User: Which surface of this bacterial nucleotidyltransferase domain-containing protein does my antibody Fv cover?

Target: MNFGLTESDLRYIVNTIKSYGEIDKAVIFGSRAKGTFRRGSDIDIAIYGDKVTFDTVTSLHAKLEEEGPLPYFVDIIDFTHLDHEALKDHIHRVGKVIYEQHA

Starting Fv: VH: EVKLEESGGGLVQAGGSMKLSCVASGFKLSNYGMNWVRQSPEKGLEWVAEIRTKKRNYATHYAESVKGRFSISRDDSRSTVYLQMNNLRAEDTGIYYCTRTVKVYFELMVYWGQGTSVTVSS VL: DIVLTQSPASLAVSPGQRATISCRPSESLEKKFDIGLNWFQQKPGQPPKLLIYAGTNRFSGVPARFTGSGSGTDFSLNIHPMEEDDIAMYFCQQSVRPPYTFGGGTKLEIK

A model of the two together, with the target as the first chain:
């Protein structure tokens, strides 16, 4: 399952996430997880981990959107510390796991 | 540590010009959108301008009160954001803050400098 | 422009009691699955500091006695129990679209 992304783009996303020891799991959600994406749709990623910080989120965002080869905008959400029930429910319903540290 | 230092404020006559600088350290400026926000007793906090990253085409937006008079720019190689202010008016008087936004679905103004004071005399 | 009507303009609260600050936007700040309403604290001589983002999320290091609530066009910041360290100006702010507007502010004092 490639979510409308090339294999190399998906590999870059997963490898960048792997570089963070504090991230236990990552999930794609939004239009790319639902299959309703358009050309150029954002990549929406939820990350999980008790030790994930605000700096984890902002650093990962910069590496994926600004520093890397991706031709897309990226949104990163810290699911573990999220206090937004509607968004949590959406991610639960439609999210697809792309990385799990102990899987 | 993220640090933002504004400079270039001071006293200026109405109709004059002034250029503010915001020097960033502790992060790679080119990765982040930046804003100017000003504060006065009369108007409280007022967003002034934003400039986005290269990936977002350096897009700029301005408060209506400053459109055509103010210009935000960035020099990522010098880790500096600028605000060029022309045709200054008394109502532009205030403390000008530089802020770094982070993207957590919406752009959030998380890191702020200490501000630089601008006084426009008549 | 999205106007944020903040009330009261000033508030005095006894230590240990509850302070409640209201912010009413001129239009809904709910977009998809997110809320574009944030709260800032500002102490004299300091820049604003982010307290609450997306309506209800406490920023890193913000004590649990600060809670944000509400939706649509009716938002509140609650401080309970009130402590002397909480004497400050408080602003709501919308991040949905430019111009990113602020509320008029609430001065919070110890009674």
């Amino acid at each position: 399952m490639n979510f409308g992304l090339t294999e190399s783009d998906l590999r870059y996303i997963v490898n960048t996430i792997k570089s963070y020891g504090e991230i236990d799991k990552a999930v794609i959600f939004g239009s790319r997880a639902k299959g309703t994406f358009r050309r150029g749709s954002d990549i929406d990623i939820a990350i999980y981990g008790d030790k994930v910080t605000f700096d984890t989120v902002t650093s990962l965002h910069a590496k994926l959107e600004e520093e890397g080869p991706l031709p897309y905008f990226v949104d990163i959400i810290d699911f573990t510390h999220l206090d937004h029930e509607a968004l949590k429910d959406h991610i639960h319903r439609v999210g697809k796991v792309i990385y799990e540290q102990h899987a | 540590e993220v640090k933002l230092e504004e400079s270039g404020g001071g006293l200026v006559q109405a109709g004059g010009s002034m250029k503010l600088s915001c020097v960033a350290s502790g992060f790679k400026l080119s990765n982040y959108g930046m804003n100017w926000v000003r504060q006065s007793p009369e108007k409280g906090l007022e967003w002034v301008a934003e400039i986005r990253t290269k990936k977002r085409n350096y897009a700029t937006h301005y408060a209506e009160s400053v459109k055509g008079r103010f210009s935000i720019s960035r020099d990522d190689s010098r880790s500096t954001v600028y605000l060029q202010m022309n045709n200054l008016r008394a109502e532009d008087t205030g403390i000008y803050y530089c802020t770094r936004t982070v993207k957590v679905y919406f752009e959030l103004m998380v890191y702020w400098g200490q501000g630089t004071s601008v006084t426009v005399s008549s | 422009d999205i106007v944020l009507t903040q009330s009261p303009a000033s508030l005095a609260v006894s230590p240990g009691q509850r302070a409640t600050i209201s912010c009413r936007p001129s239009e809904s700040l709910e977009k998809k699955f997110d809320i574009g309403l944030n709260w800032f604290q500002q102490k004299p001589g300091q820049p604003p500091k982010l307290l609450i983002y997306a309506g209800t999320n406490r920023f890193s290091g913000v004590p649990a006695r600060f809670t944000g609530s509400g939706s649509g066009t009716d938002f509140s910041l609650n401080i309970h129990p009130m402590e002397e360290d909480d004497i400050a100006m408080y602003f709501c702010q919308q991040s949905v679209r430019p111009p990113y507007t602020f509320g008029g502010g609430t001065k919070l004092e110890i009674k």

Advisor: It covers a helical face running from target Phe54 to the acidic Glu65, Glu66 and Glu67, the strand bearing Asp75, and the stretch from Asp83 to His90. All structures and binding outcomes here are computed predictions, not measurements. Numbering is sequential along each chain.

User: Is binding diminished by light-chain Asp34 to Asn with Asn57 to Val?

Advisor: No, predicted binding is about the same, so the parent stays. Valine loses Asn57's hydrogen bond to the backbone of target Asp83, suggesting that bond is dispensable. Light-chain Asp34 only grazes the target to begin with.

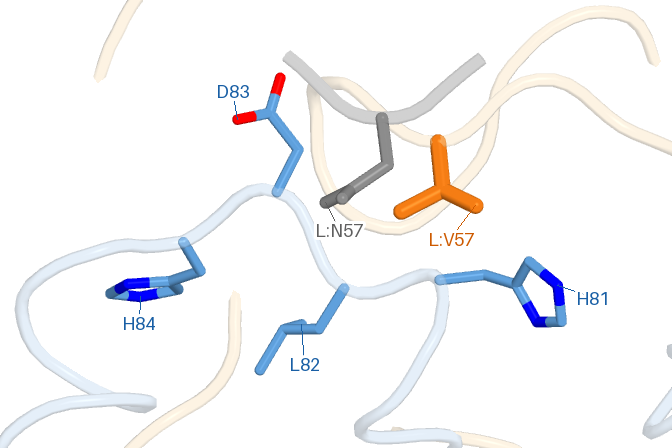
Light-chain Asn57 to Val near target Asp83 and His84, with the old side chain gray, the new orange and target residues blue. The close-ups each come from a single predicted structure, whose polar contacts are dashed; the discussion ignores those that don't recur across predictions.

User: Is heavy-chain Lys28 to Ser with light-chain Phe33 to Asp favourable?

Advisor: No, it is predicted to be unfavourable. Light-chain Phe33's contacts with target His84, Leu87 and His90 disappear, and the binder shifts. Losing that ring probably matters more than losing heavy-chain Lys28, which merely brushes target Glu67, but neither substitution is isolated.

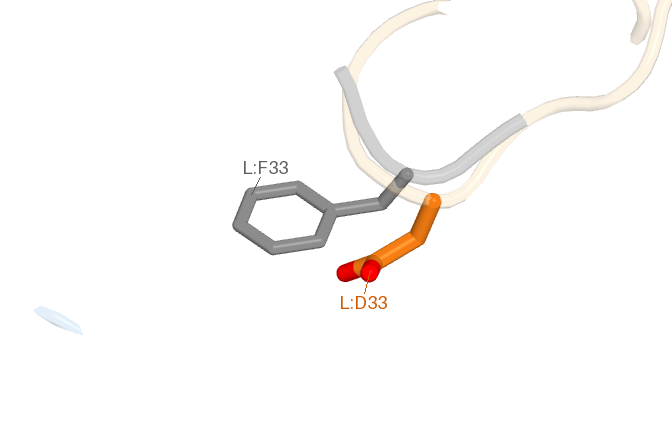
Light-chain Phe33 to Asp, with the old binder overlaid on the new pose.

User: Before I order heavy-chain Ser30 to Thr with Arg56 to Tyr, does the pair hurt binding?

Advisor: No, it helps in the prediction and becomes the parent. Tyrosine keeps arginine's packing against target Phe73 but gives up the salt bridge to Glu65, while threonine makes no lasting contact. These contacts don't readily explain the gain.

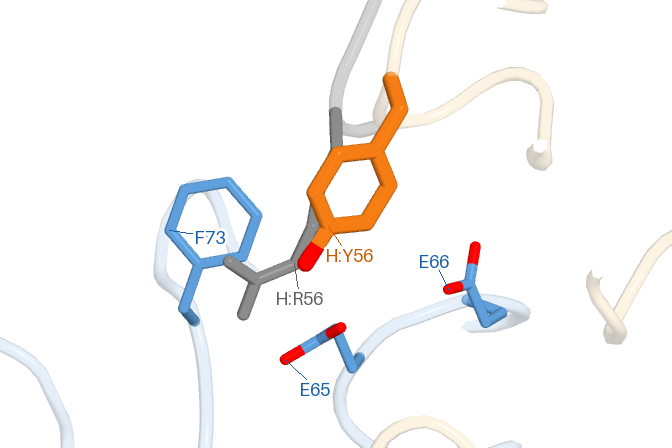
Heavy-chain Arg56 to Tyr beside target Glu65, Glu66 and Phe73.

User: Do heavy-chain Tyr56 to Arg and Lys103 to Arg diminish binding?

Advisor: No, predicted binding is enhanced, and both carry forward. The old residues rest against target Phe73 and His61, whereas both arginines form salt bridges with Glu65 and Glu66. Pairing positive charge with this acidic patch plausibly helps.

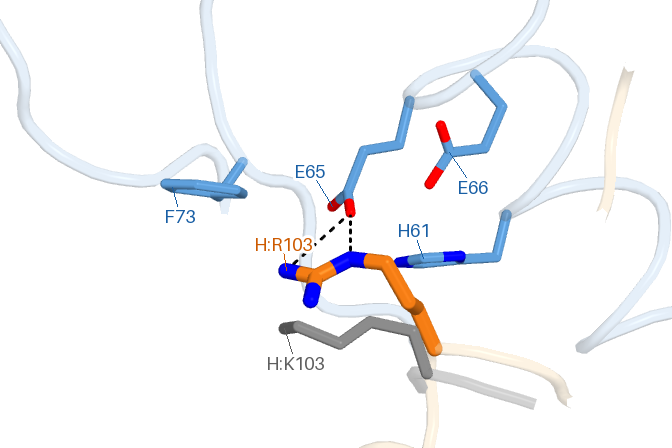
Heavy-chain Lys103 to Arg among target His61, Glu65, Glu66 and Phe73.

User: Is heavy-chain Arg56 to His with light-chain Phe59 to Val a favourable change?

Advisor: No, the prediction is strongly unfavourable. Histidine hydrogen-bonds to target Glu65 in place of arginine's salt bridges, and valine loses the ring's contact with target Phe54. Either loss could be responsible.

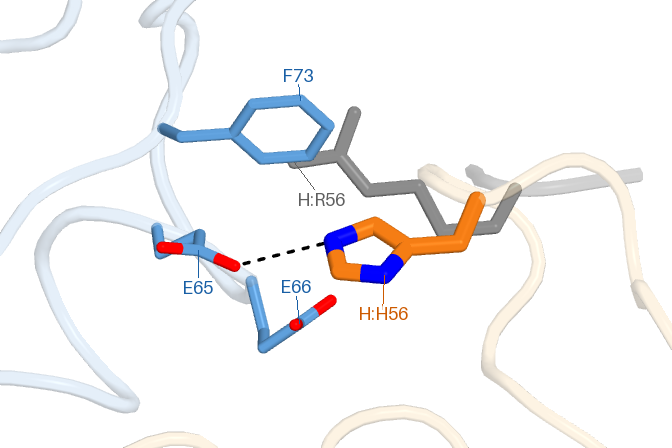
Heavy-chain Arg56 to His near target Glu65, Glu66 and Phe73, old and new poses overlaid.

User: Would heavy-chain Asn31 to Thr with Arg103 to Tyr hurt?

Advisor: No, it is essentially neutral as modelled, and the parent stays. Threonine drops a hydrogen bond to target Glu67, and tyrosine trades salt bridges for packing against Glu66. A new bridge from heavy-chain Arg52 to target Glu66 may compensate.

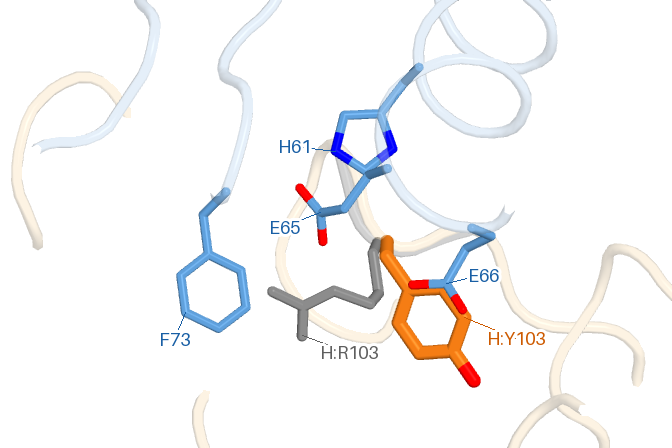
Heavy-chain Arg103 to Tyr near target His61, Glu65 and Glu66.

User: Is binding diminished with heavy-chain Thr53 to Leu and Arg103 to Gly?

Advisor: Yes, predicted binding is greatly diminished. Leucine still touches target Glu66 but lacks threonine's hydrogen-bonding hydroxyl. Glycine makes a backbone hydrogen bond to target His61 but forfeits arginine's salt bridges. Removing both partners of that glutamate may be too costly.

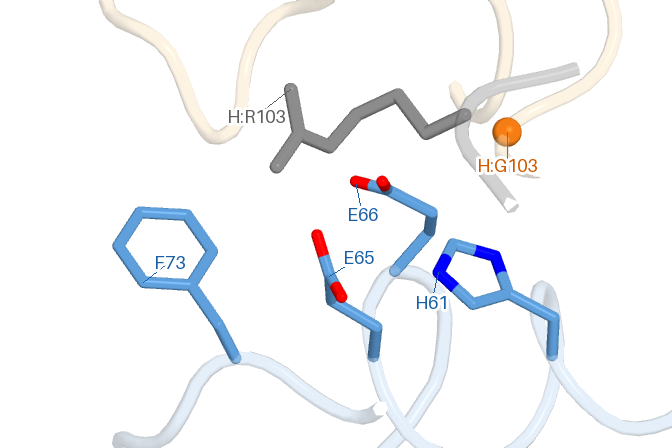
Heavy-chain Arg103 to Gly near target His61, Glu65 and Glu66.

User: Would heavy-chain Arg56 to Lys with light-chain Asn57 to Ser be favourable?

Advisor: Yes, it is predicted to be favourable and becomes the parent. Lysine keeps the bridges to target Glu65 and Glu66, while light-chain position 57 has no persistent contact before or after. The benefit may be indirect: heavy-chain Arg103 now meets target His61, and heavy-chain Tyr105 meets target Val57.

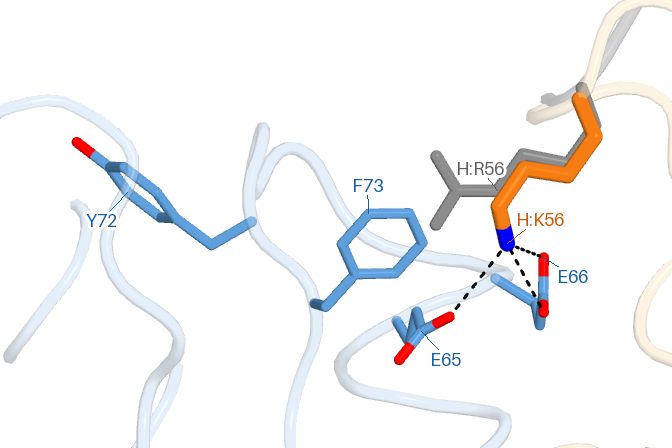
Heavy-chain Arg56 to Lys beside target Glu65 and Glu66.

User: Before I order heavy-chain Lys56 to Arg with light-chain Lys32 to Trp, does binding suffer?

Advisor: Yes, computed binding suffers badly. Light-chain Lys32 forms salt bridges with target Asp42, Asp44 and Asp75, whereas the uncharged tryptophan lies against His90. Arginine still pairs with target Glu65 and appears in earlier parents, so the light-chain substitution is the likelier cause.

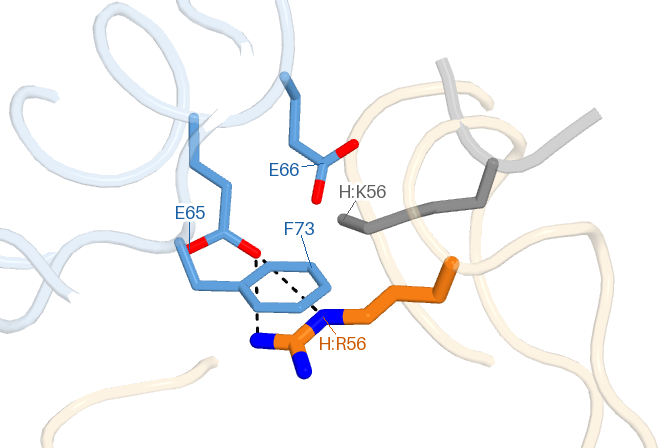
Heavy-chain Lys56 to Arg beside target Glu65, Glu66 and Phe73.

User: Do light-chain Lys31 to Pro and Lys32 to Trp diminish binding?

Advisor: Yes, modelled binding falls sharply. The bridges to the target's aspartates vanish again, and the binder moves. Light-chain position 31 has no stable contact either way, though proline could distort its loop.

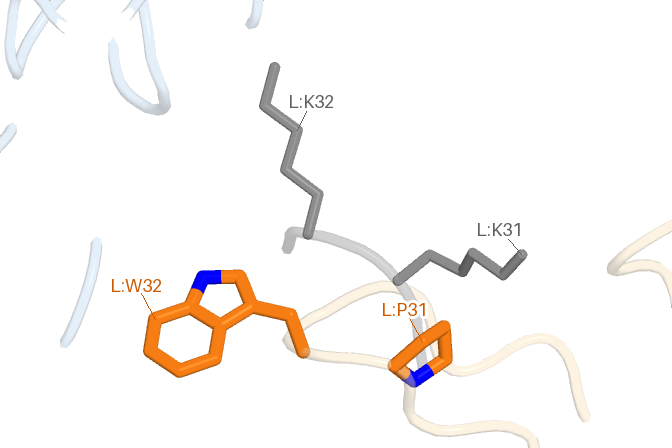
Light-chain Lys31 to Pro and Lys32 to Trp, old and new poses overlaid.

User: Is heavy-chain Lys56 to Arg with light-chain Lys31 to Pro favourable?

Advisor: No, it is predicted to be highly unfavourable. Arginine keeps the bridge to target Glu65, loses that to Glu66 and touches Phe73, while proline stays out of contact. That hardly explains so large a drop; proline's constraint on the backbone might.

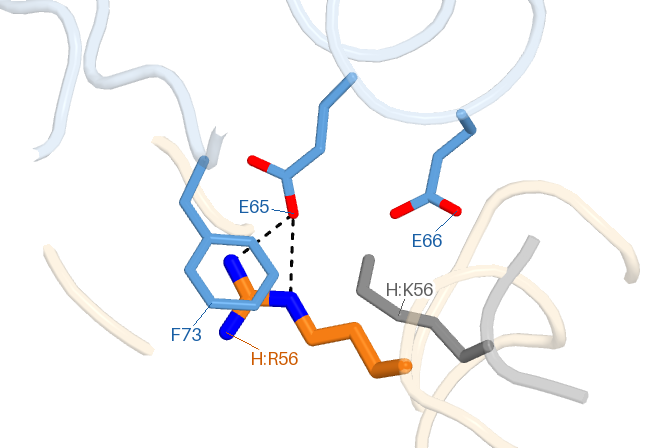
Heavy-chain Lys56 to Arg with target Glu65, Glu66 and Phe73.

User: Does heavy-chain Tyr105 to Lys with light-chain Phe33 to Val hurt?

Advisor: Yes, predicted binding suffers severely. Lysine gains a salt bridge to target Asp75 but abandons tyrosine's packing against Phe54, Val57 and Thr58. Valine loses phenylalanine's contacts, including target Phe29 and Leu87. The new charge pair apparently cannot replace both rings.

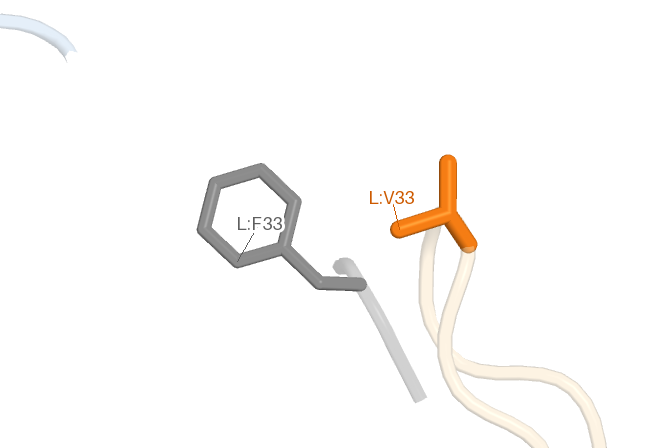
Light-chain Phe33 to Val, old and new poses overlaid.

User: Is binding diminished by heavy-chain Thr53 to Arg with Val110 to Met?

Advisor: Yes, expected binding is greatly diminished. In the parent, threonine hydrogen-bonds to target Glu66 and valine touches Phe54. The longer replacements may not fit, but the variant cannot be placed reliably, so its contacts are unknown.

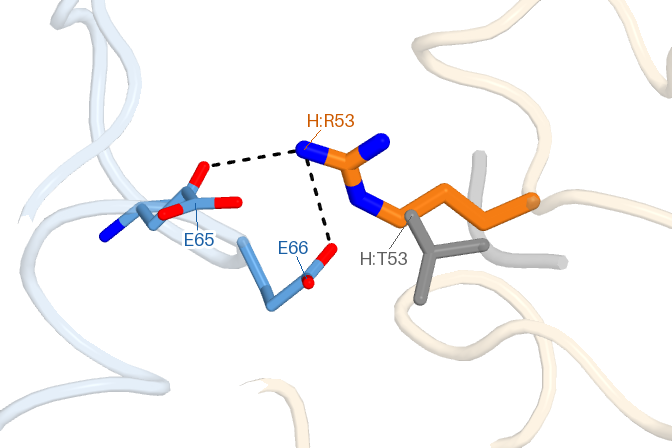
Heavy-chain Thr53 to Arg with target Glu65 and Glu66.

User: Are heavy-chain Asn31 to Asp and Tyr105 to Lys favourable together?

Advisor: No, the prediction is very unfavourable. Aspartate puts negative charge beside target Glu67, where asparagine offers a hydrogen bond. Lysine again exchanges packing on the target's helix for a bridge to Asp75. Repulsion and lost packing may both contribute.

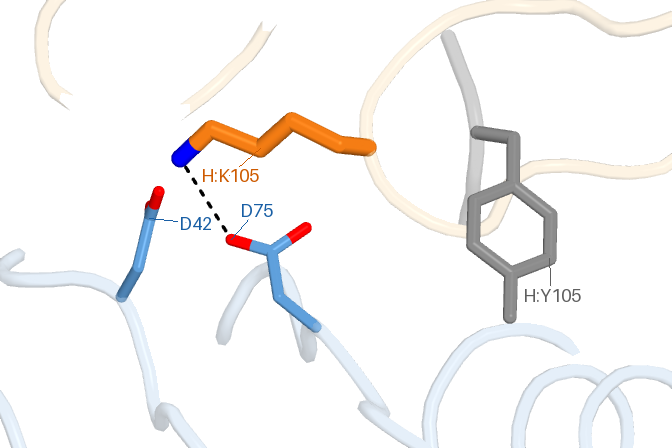
Heavy-chain Tyr105 to Lys near target Asp42 and Asp75, old and new poses overlaid.

User: Before I order heavy-chain Lys55 to Arg with Arg103 to Tyr, do they hurt?

Advisor: Yes, modelled binding suffers greatly. Lysine hydrogen-bonds to the backbone of target Glu65, Gly68 and Leu70; its replacement keeps only the Gly68 bond. Tyrosine loses the bridge to target Glu65 and scarcely reaches the surface. Its tolerance in an earlier trial points toward heavy-chain position 55, though the parent differs.

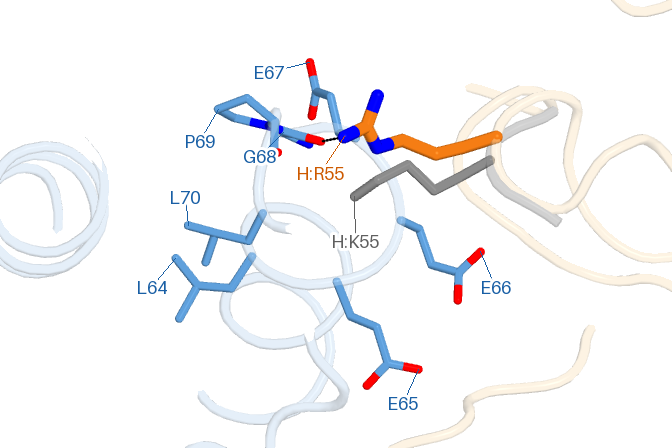
Heavy-chain Lys55 to Arg beside target Glu65, Gly68 and Leu70.

User: Do heavy-chain Lys56 to Arg and Val104 to Thr diminish binding?

Advisor: No, predicted binding is enhanced, and both are kept. Threonine, similar in shape to valine, stays against target Val57, Thr58 and His61, and its backbone now hydrogen-bonds to that of target Ile76. Arginine pairs with target Glu65 and leans on Phe73. The binder also shifts, so neither substitution earns sole credit.

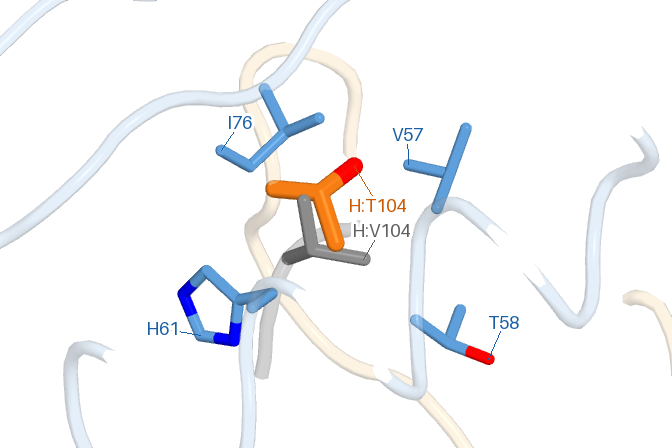
Heavy-chain Val104 to Thr among target Val57, Thr58, His61 and Ile76.

User: Which design is best overall?

Advisor: That last one, with a confidently modelled interface and far better predicted binding than the start. It carries heavy-chain Ser30 to Thr, Lys103 to Arg and Val104 to Thr, plus light-chain Asn57 to Ser.

Final Fv: VH: EVKLEESGGGLVQAGGSMKLSCVASGFKLTNYGMNWVRQSPEKGLEWVAEIRTKKRNYATHYAESVKGRFSISRDDSRSTVYLQMNNLRAEDTGIYYCTRTVRTYFELMVYWGQGTSVTVSS VL: DIVLTQSPASLAVSPGQRATISCRPSESLEKKFDIGLNWFQQKPGQPPKLLIYAGTSRFSGVPARFTGSGSGTDFSLNIHPMEEDDIAMYFCQQSVRPPYTFGGGTKLEIK

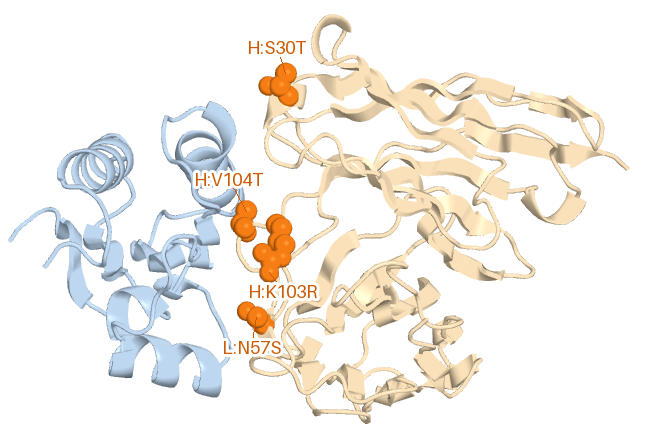
The final complex, with the target pale blue, the binder pale orange and side chains differing from the start as orange spheres.

User: What does this target want from a binder?

Advisor: The predictions favour hydrogen-bond donors and positive charge around target Glu65 to Glu67, supplied by heavy-chain Asn31, Thr53, Lys55 and Arg or Lys at 56, although tyrosine also serves there. Centrally, they favour heavy-chain Arg103, which ends up paired with target Asp75, and a compact heavy-chain Thr104 between helix and strand.

They also favour rings on hydrophobic patches: heavy-chain Tyr105 and light-chain Phe33 around target Leu87, and light-chain Phe59, joined by heavy-chain Val110, on target Phe54.

Because substitutions come in pairs, individual blame is inferred, but the predictions argue against removing those rings, enlarging heavy-chain Thr53, placing an acid beside target Glu67, or replacing light-chain Lys31 with proline or Lys32 with tryptophan.